# Shaping a minibinder for a STAS/SEC14 domain

The target is a STAS/SEC14 domain-containing protein from Chloroflexota: MSIAVNWGDPDRTTLQLTFERGWTWENLKQAIAQADMLIEAAGHTVHLIIDLRGGGGVPRDFLTAAGDLFAQGEARPNEGTRVIVGAGVLLRGAYRSLQALYGTQLAERPFLFAASPDEAQQLIAAR

The starting design is a 79-residue, three-helix minibinder: SSEFLTEEERELLAEMDAAHDRANRRIEEGGGKLSRREKAIIVLEILQPMFEKNGERAREYAEAFTESFEEFREEEEKQ

Backbone model:
Amino acid sequence: MSIAVNWGDPDRTTLQLTFERGWTWENLKQAIAQADMLIEAAGHTVHLIIDLRGGGGVPRDFLTAAGDLFAQGEARPNEGTRVIVGAGVLLRGAYRSLQALYGTQLAERPFLFAASPDEAQQLIAAR
Amino acid sequence: SSEFLTEEERELLAEMDAAHDRANRRIEEGGGKLSRREKAIIVLEILQPMFEKNGERAREYAEAFTESFEEFREEEEKQ
């Protein structure tokens, strides 16, 4: 799998999606489905760490493909804070454009940004 | 955090943030009545000088935005 899904801590309160070079949107849909199953089974709040450091650049179809995912808009009730790790300038700008276009959906549960998984854990713990 | 970005990258990010803040203010002036296509027009208009200024680095972003425009038009026509 070009996107690995693993628990990020022994208490199973964070899931980490780790992107590798060559990942596809189909890989992401499968990773999201796997995460949804794990979150549903957990019975407690589970936070997400989306680690893009190994995933290469921003895909050309990001605005449409990510927009489609956000437009479908279904988070599990117990999905917690979502943190993107390693986002460069273009992805952060693309996210701002998605916020402008899909406002309410992203304004209620915005993604946070961190430079490392350790920083992501600190952001999660501060909430 | 942006601490791993170069100074040039931090400047570009600040420009993108400022442009999006302006776009958000114009969208808010629409009082929740704007379609996704109308919002995209506002964002594209406000980002245009930044695309021209930042050339190849911003080209992938500009292409993605332009390609999404027709999809939003088709969404409106189905209403």

The site centers on the target helix running from V89 to Y102. It offers greasy surface at V89 and L101, a polar S97, and positive charges at R92 and R96. The target's G86, A87, F113 and A115 lie to one side, and its stretch from R60 to T64 to the other.

All structures and binding changes here come from computation, not measurement. Replacements are always in the binder, and each variant is compared with the baseline, the best design so far.

## 1. What comes of E to L at position 60, E to D at 71 and F to L at 72?

Prediction: The variant underperforms in silico. The binder's F72 rests on the target's L101, whereas the smaller leucine only grazes L101 and Y102. D71 trades a nearby like charge, the target's D68, for contact with its T64, and position 60 stays marginal. Thinner hydrophobic packing at 72 may contribute.

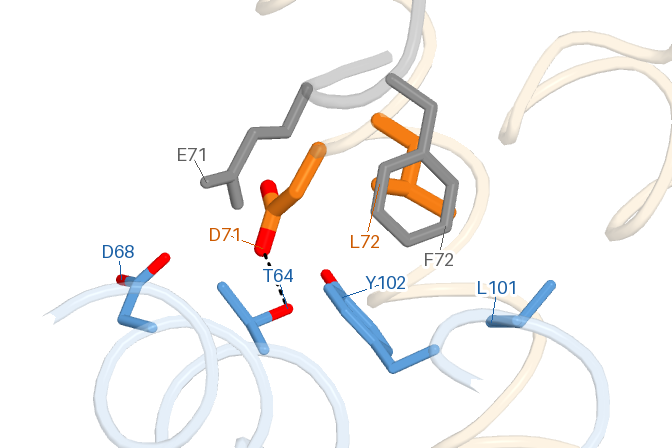
F to L at 72 and E to D at 71 near the target's T64, D68, L101 and Y102, with old side chains gray, new ones orange and target residues blue. The close-ups each come from a single predicted structure, whose polar contacts are dashed; the text follows the consensus of the predictions, so the two can differ.

## 2. How do L to I at position 12, M to Y at 16 and D to Y at 17 fare?

Prediction: This is a far poorer predicted binder, with no reliable placement on the target. In the baseline, L12 touches the target's V89, M16 covers its G93 and D17 forms a salt bridge with its R96. Tyrosine cannot supply that charge, and the added rings may crowd the helices.

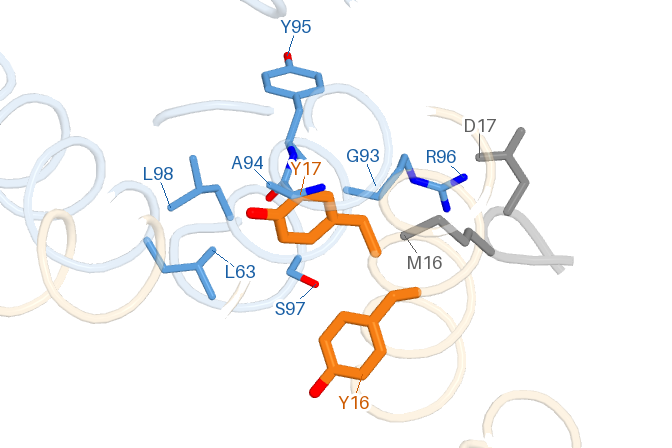
M to Y at 16 and D to Y at 17, overlaid on the earlier pose by the target's G93, R96 and S97.

## 3. What about F to Y at position 4, D to E at 17, N to T at 24 and S to P at 68?

Prediction: The calculation disfavors the set. Y4 keeps the ring's contacts and adds hydrogen bonds to the target's R92 and A87 backbone. However, E17 loses the salt bridge to the target's R96, and T24 remains peripheral. P68 meets the target's L63 and T64, but proline may distort the third helix, where F72 loses the target's L101.

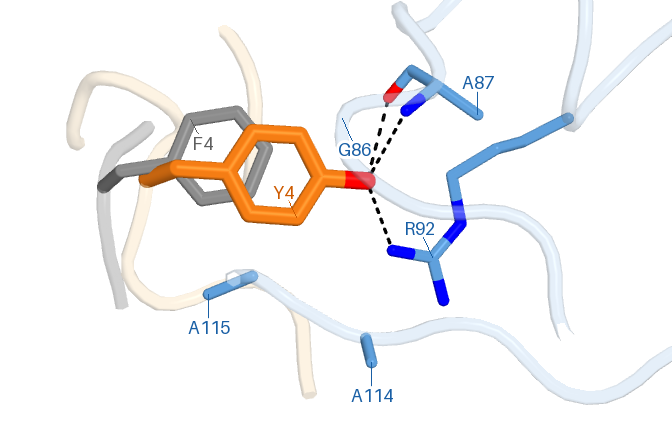
F to Y at 4 beside the target's G86, A87, R92 and A115.

## 4. What does L to E at position 5 do?

Prediction: Predicted affinity decreases. Leucine lies against the target's V89, while glutamate finds no lasting partner. The binder's S1 also loses its hydrogen bonds to the target's R92 and F113. A charged group suits this greasy spot poorly, and the leucine seems to help hold the N-terminal loop in place.

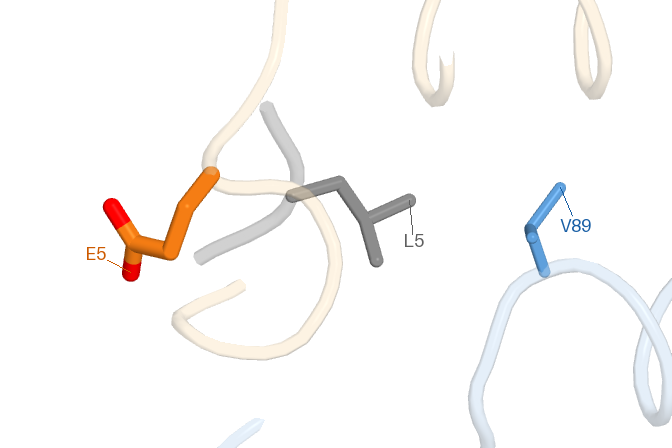
L to E at 5 with the target's V89.

## 5. What follows from F to G at position 4, E to D at 67 and F to Q at 72?

Prediction: The variant underperforms badly in silico, and its pose is uncertain. Glycine removes the ring lying over the target's G86, A87 and A115, while glutamine puts a polar group where F72 meets the target's L101. E67 only skims the target's R60, so the missing rings are the likelier cause.

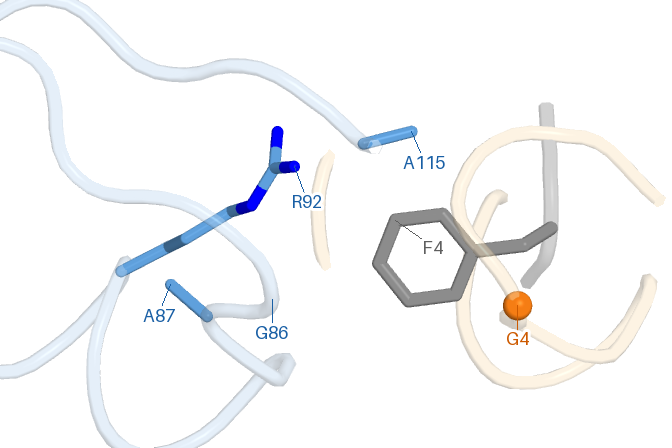
F to G at 4 by the target's G86, A87, R92 and A115.

## 6. How does L to M at position 13 compare?

Prediction: Predicted affinity is about unchanged, and the baseline stays. Leucine leans on the target's R92, while methionine reaches its V89 instead. The N-terminal loop sheds contacts with the target's F113 and G86, but overall one flexible hydrophobic side chain appears to serve in place of the other.

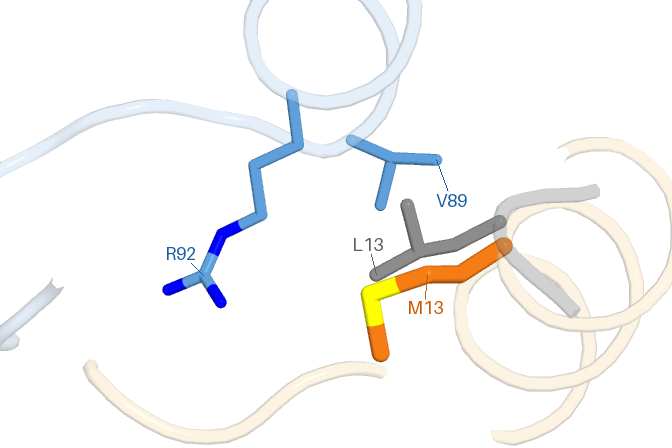
L to M at 13 with the target's V89 and R92.

## 7. What happens with F to N at position 4?

Prediction: Predicted affinity increases, and this becomes the baseline. Phenylalanine only lies across the target's G86, A87 and A115. Asparagine keeps the A115 contact and hydrogen-bonds to the target's R92 and A87 backbone, suggesting that a compact amide suits this polar edge. Tyrosine makes similar bonds in variant 3, where the other replacements may mask any benefit.

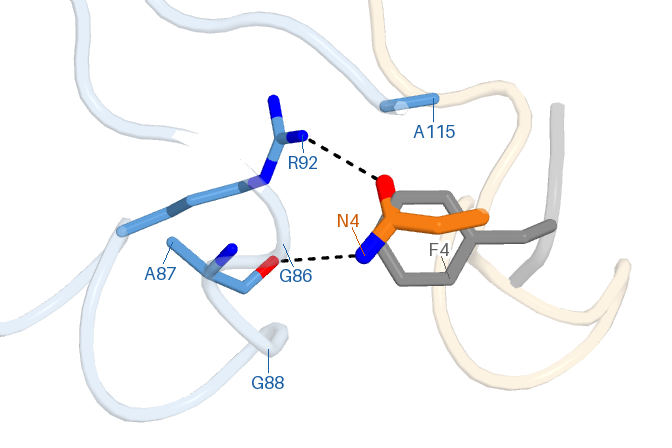
F to N at 4 among the target's G86, A87, G88, R92 and A115.

## 8. What is the effect of E to D at position 8, L to F at 44 and Q to R at 79?

Prediction: The calculation favors this variant, and all three replacements carry forward. None holds a steady contact with the target, before or after. Elsewhere, F65 moves from the target's L63 to its F62, and S68 gains hydrogen bonds to the target's backbone at R60 and F62. The third helix may be seated better, though no single replacement can be credited.

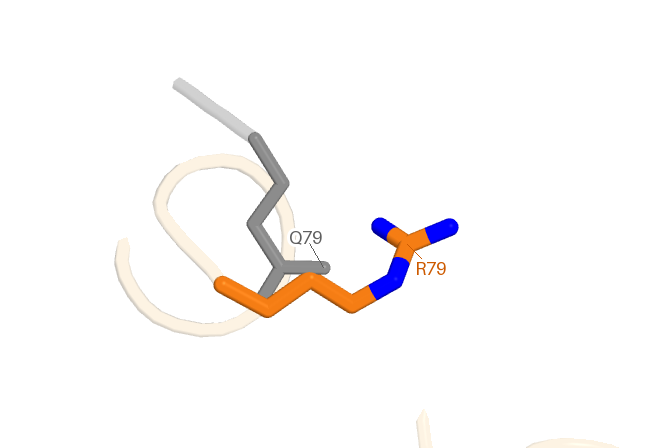
Q to R at 79, with the old binder overlaid on the new pose and no target residue near enough to draw.

## 9. What do S to D at position 1, E to V at 9, H to Y at 20 and E to H at 71 bring?

Prediction: Predicted affinity decreases sharply. S1 hydrogen-bonds to the target's R92, F113 and E119, but aspartate holds none of these, perhaps repelled by E119. N4 loses its hydrogen bonds too, and V9 only brushes the target's V89. Y20 still bonds to the target's S97, and H71 shifts from its D61 to its T64, so the detached N-terminal loop is the leading suspect.

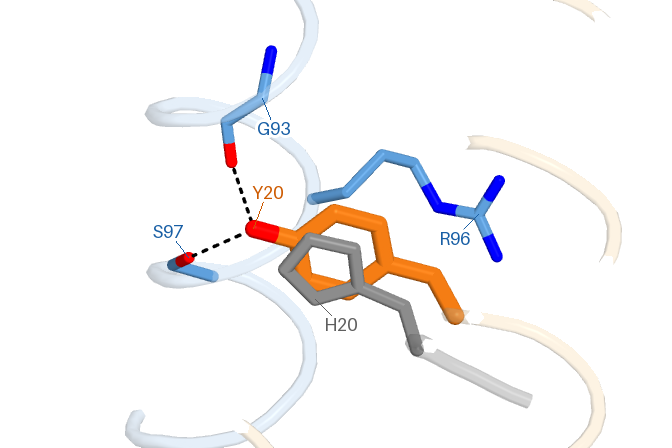
H to Y at 20 against the target's G93, R96 and S97.

## 10. Where do S to L at position 2, A to S at 62 and E to L at 71 lead?

Prediction: The calculation is essentially indifferent, so the baseline stands. L2 makes fuller contact with the target's R92 than serine does, and L71 touches the target's D61 without glutamate's like charge. Position 62 stays off the interface. Any gains may be offset by the binder's S1 losing its backbone bond to the target's F113.

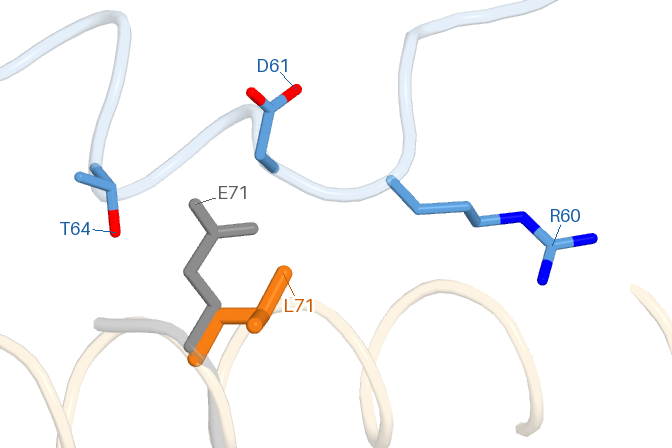
E to L at 71 near the target's R60, D61 and T64.

## 11. What of L to E at position 5, D to E at 17, H to I at 20 and S to N at 68?

Prediction: The set is strongly disfavored by the calculation and yields no dependable pose. E5 already underperforms alone, and isoleucine cannot reproduce the side-chain hydrogen bonds from H20 to the target's S97. The longer E17 may misplace the charge facing the target's R96, while N68 may be too large for serine's spot against the target's backbone at R60, F62 and L63.

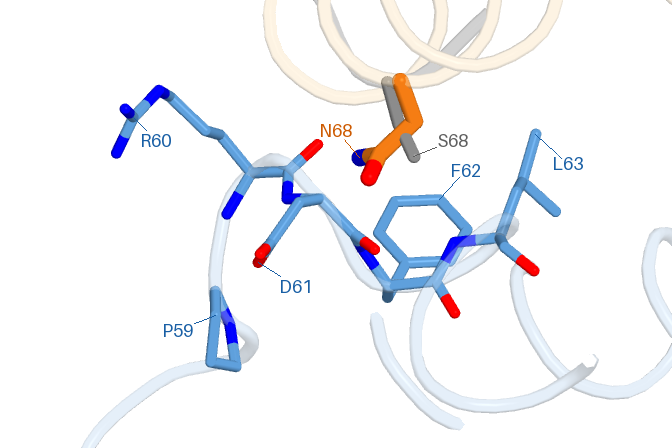
S to N at 68, overlaid on the earlier pose by the target's R60, F62 and L63.

## 12. How do S to D at position 2, R to Y at 36, K to W at 39 and F to Y at 72 play out?

Prediction: Predicted affinity drops steeply, and the binding mode is unresolved. S2 is marginal, but R36, K39 and F72 all gather around the target's L101, with R36 hydrogen-bonding to its backbone. Rigid rings in place of flexible chains, plus a hydroxyl at 72, could overfill this corner.

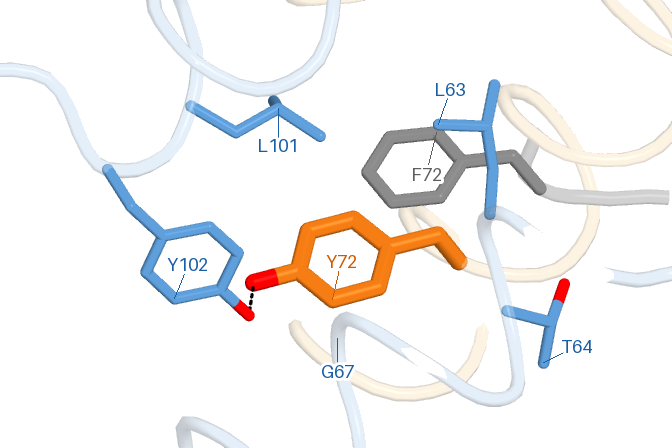
F to Y at 72 by the target's L63, T64, L101 and Y102.

## 13. What results from E to A at position 29, G to K at 31, Q to M at 48 and R to F at 73?

Prediction: The variant outperforms in silico and becomes the baseline. Neither the old nor the new residues steadily touch the target, and the binder's L12 and S68 even lose packing against the target's V89 and L63, respectively. The contacts do not explain the gain, which may arise within the binder's own fold.

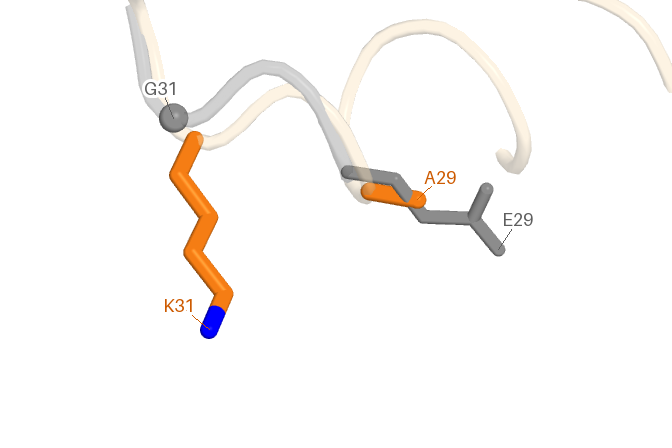
E to A at 29 and G to K at 31, with no target residue close enough to show.

## 14. What about L to Q at position 5, H to L at 20, Y to W at 61 and F to L at 69?

Prediction: A much poorer predicted binder results, without a trustworthy pose. Glutamine makes the contact with the target's V89 polar, and leucine at 20 has no side-chain group to bond with the target's S97. W61 adds bulk where tyrosine meets the target's V89 and L90, and L69 shrinks the side chain facing its L63. Any of these could contribute.

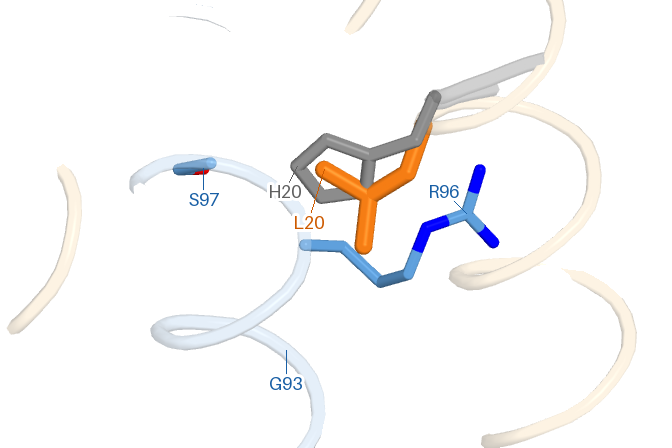
H to L at 20, overlaid on the earlier pose by the target's G93, R96 and S97.

## 15. What happens with N to D at position 4, L to A at 5, F to L at 65 and E to D at 67?

Prediction: Predicted affinity falls a long way, and the binder shifts on the target. D4, A5 and D67 make no steady contact, and S1 loses its backbone hydrogen bonds. F65 spans the target's F62, L90, G93 and A94, whereas leucine scarcely reaches A94. Both the N-terminal loop and the hydrophobic center appear to loosen.

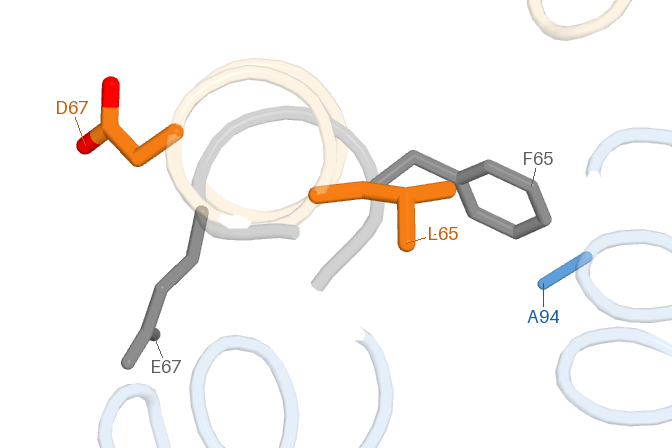
F to L at 65 and E to D at 67 with the target's A94, the old binder overlaid on the new pose.

## 16. How do D to A at position 17, A to K at 64 and S to P at 68 compare?

Prediction: The calculation heavily disfavors them, and no convincing pose emerges. Alanine gives up the salt bridge to the target's R96. Lysine brings length and positive charge to where A64 nestles against the target's R60 and L90. Proline lacks both the hydroxyl and the backbone NH that make S68 a hydrogen-bond donor.

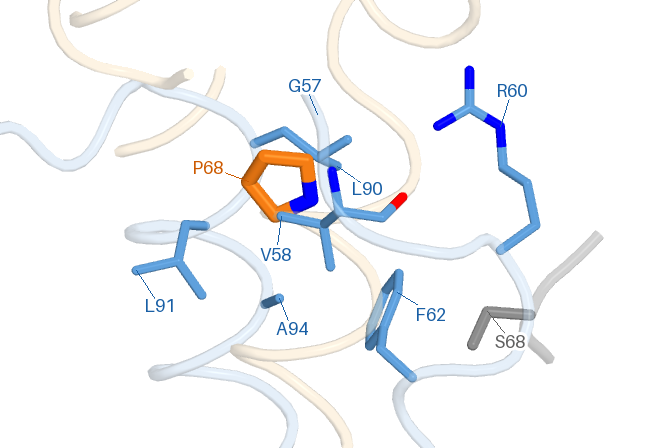
S to P at 68, overlaid on the earlier pose near the target's R60, F62, L90 and A94.

## 17. What do N to P at position 4, E to L at 67 and F to L at 69 do?

Prediction: The variant underperforms by a wide margin in silico. P4 loses asparagine's hydrogen bonds to the target's A87 and R92, and the binder's S1 lets go of the target's R92, F113 and E119 with its backbone. L67 only grazes the target's R60, while L69 keeps contact with its L63. The N-terminal loop again seems the main casualty.

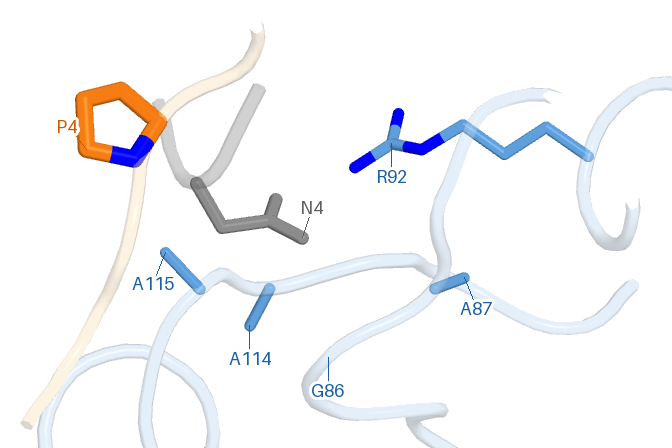
N to P at 4 beside the target's G86, A87, R92 and A115.

## What this target wants

The best design is variant 13, which also carries the replacements from variants 7 and 8: SSENLTEDERELLAEMDAAHDRANRRIEAGKGKLSRREKAIIVFEILMPMFEKNGERAREYAEAFTESFEEFFEEEEKR

It is a far better predicted binder than the start, with a confidently modelled interface.

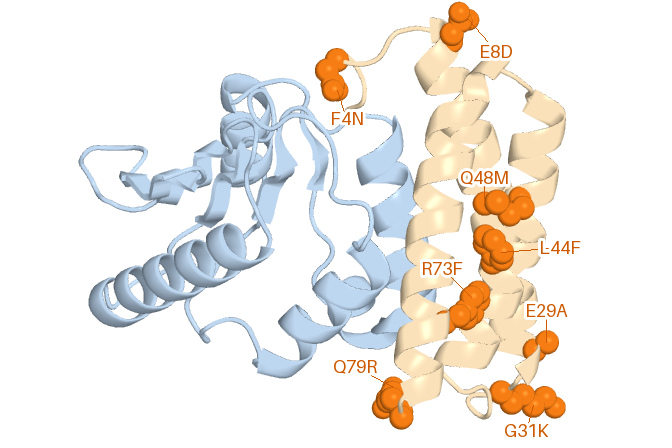
The final complex, with the target pale blue, the binder pale orange and side chains that differ from the start as orange spheres.

The predictions favor an N-terminal loop fastened to the target. The binder's S1 bonds to the target's R92, F113 and E119, a compact amide at 4 bonds to its A87 and R92, and a leucine at 5 covers its V89. Positions 4 and 5 have the firmest evidence, since each is tested alone.

Along the target helix, the calculations favor keeping a short acid at binder position 17 for the target's R96, which D21 also pairs with, and histidine at 20 for its S97. The binder's R36 and F72 hold the target's L101, an aromatic F65 fills the hydrophobic center, and small residues at 64 and 68 fit against the target's R60 loop. These preferences are less certain because they come from combined replacements. Positions 2, 13 and 71 look more tolerant, and changes away from the interface can help.

The predictions argue against a charge at binder position 5 and, more tentatively, against acids at 1 and 4, glycine or proline at 4, proline at 68, smaller side chains at 65 and 72, and extra rings crowded around the target's L101.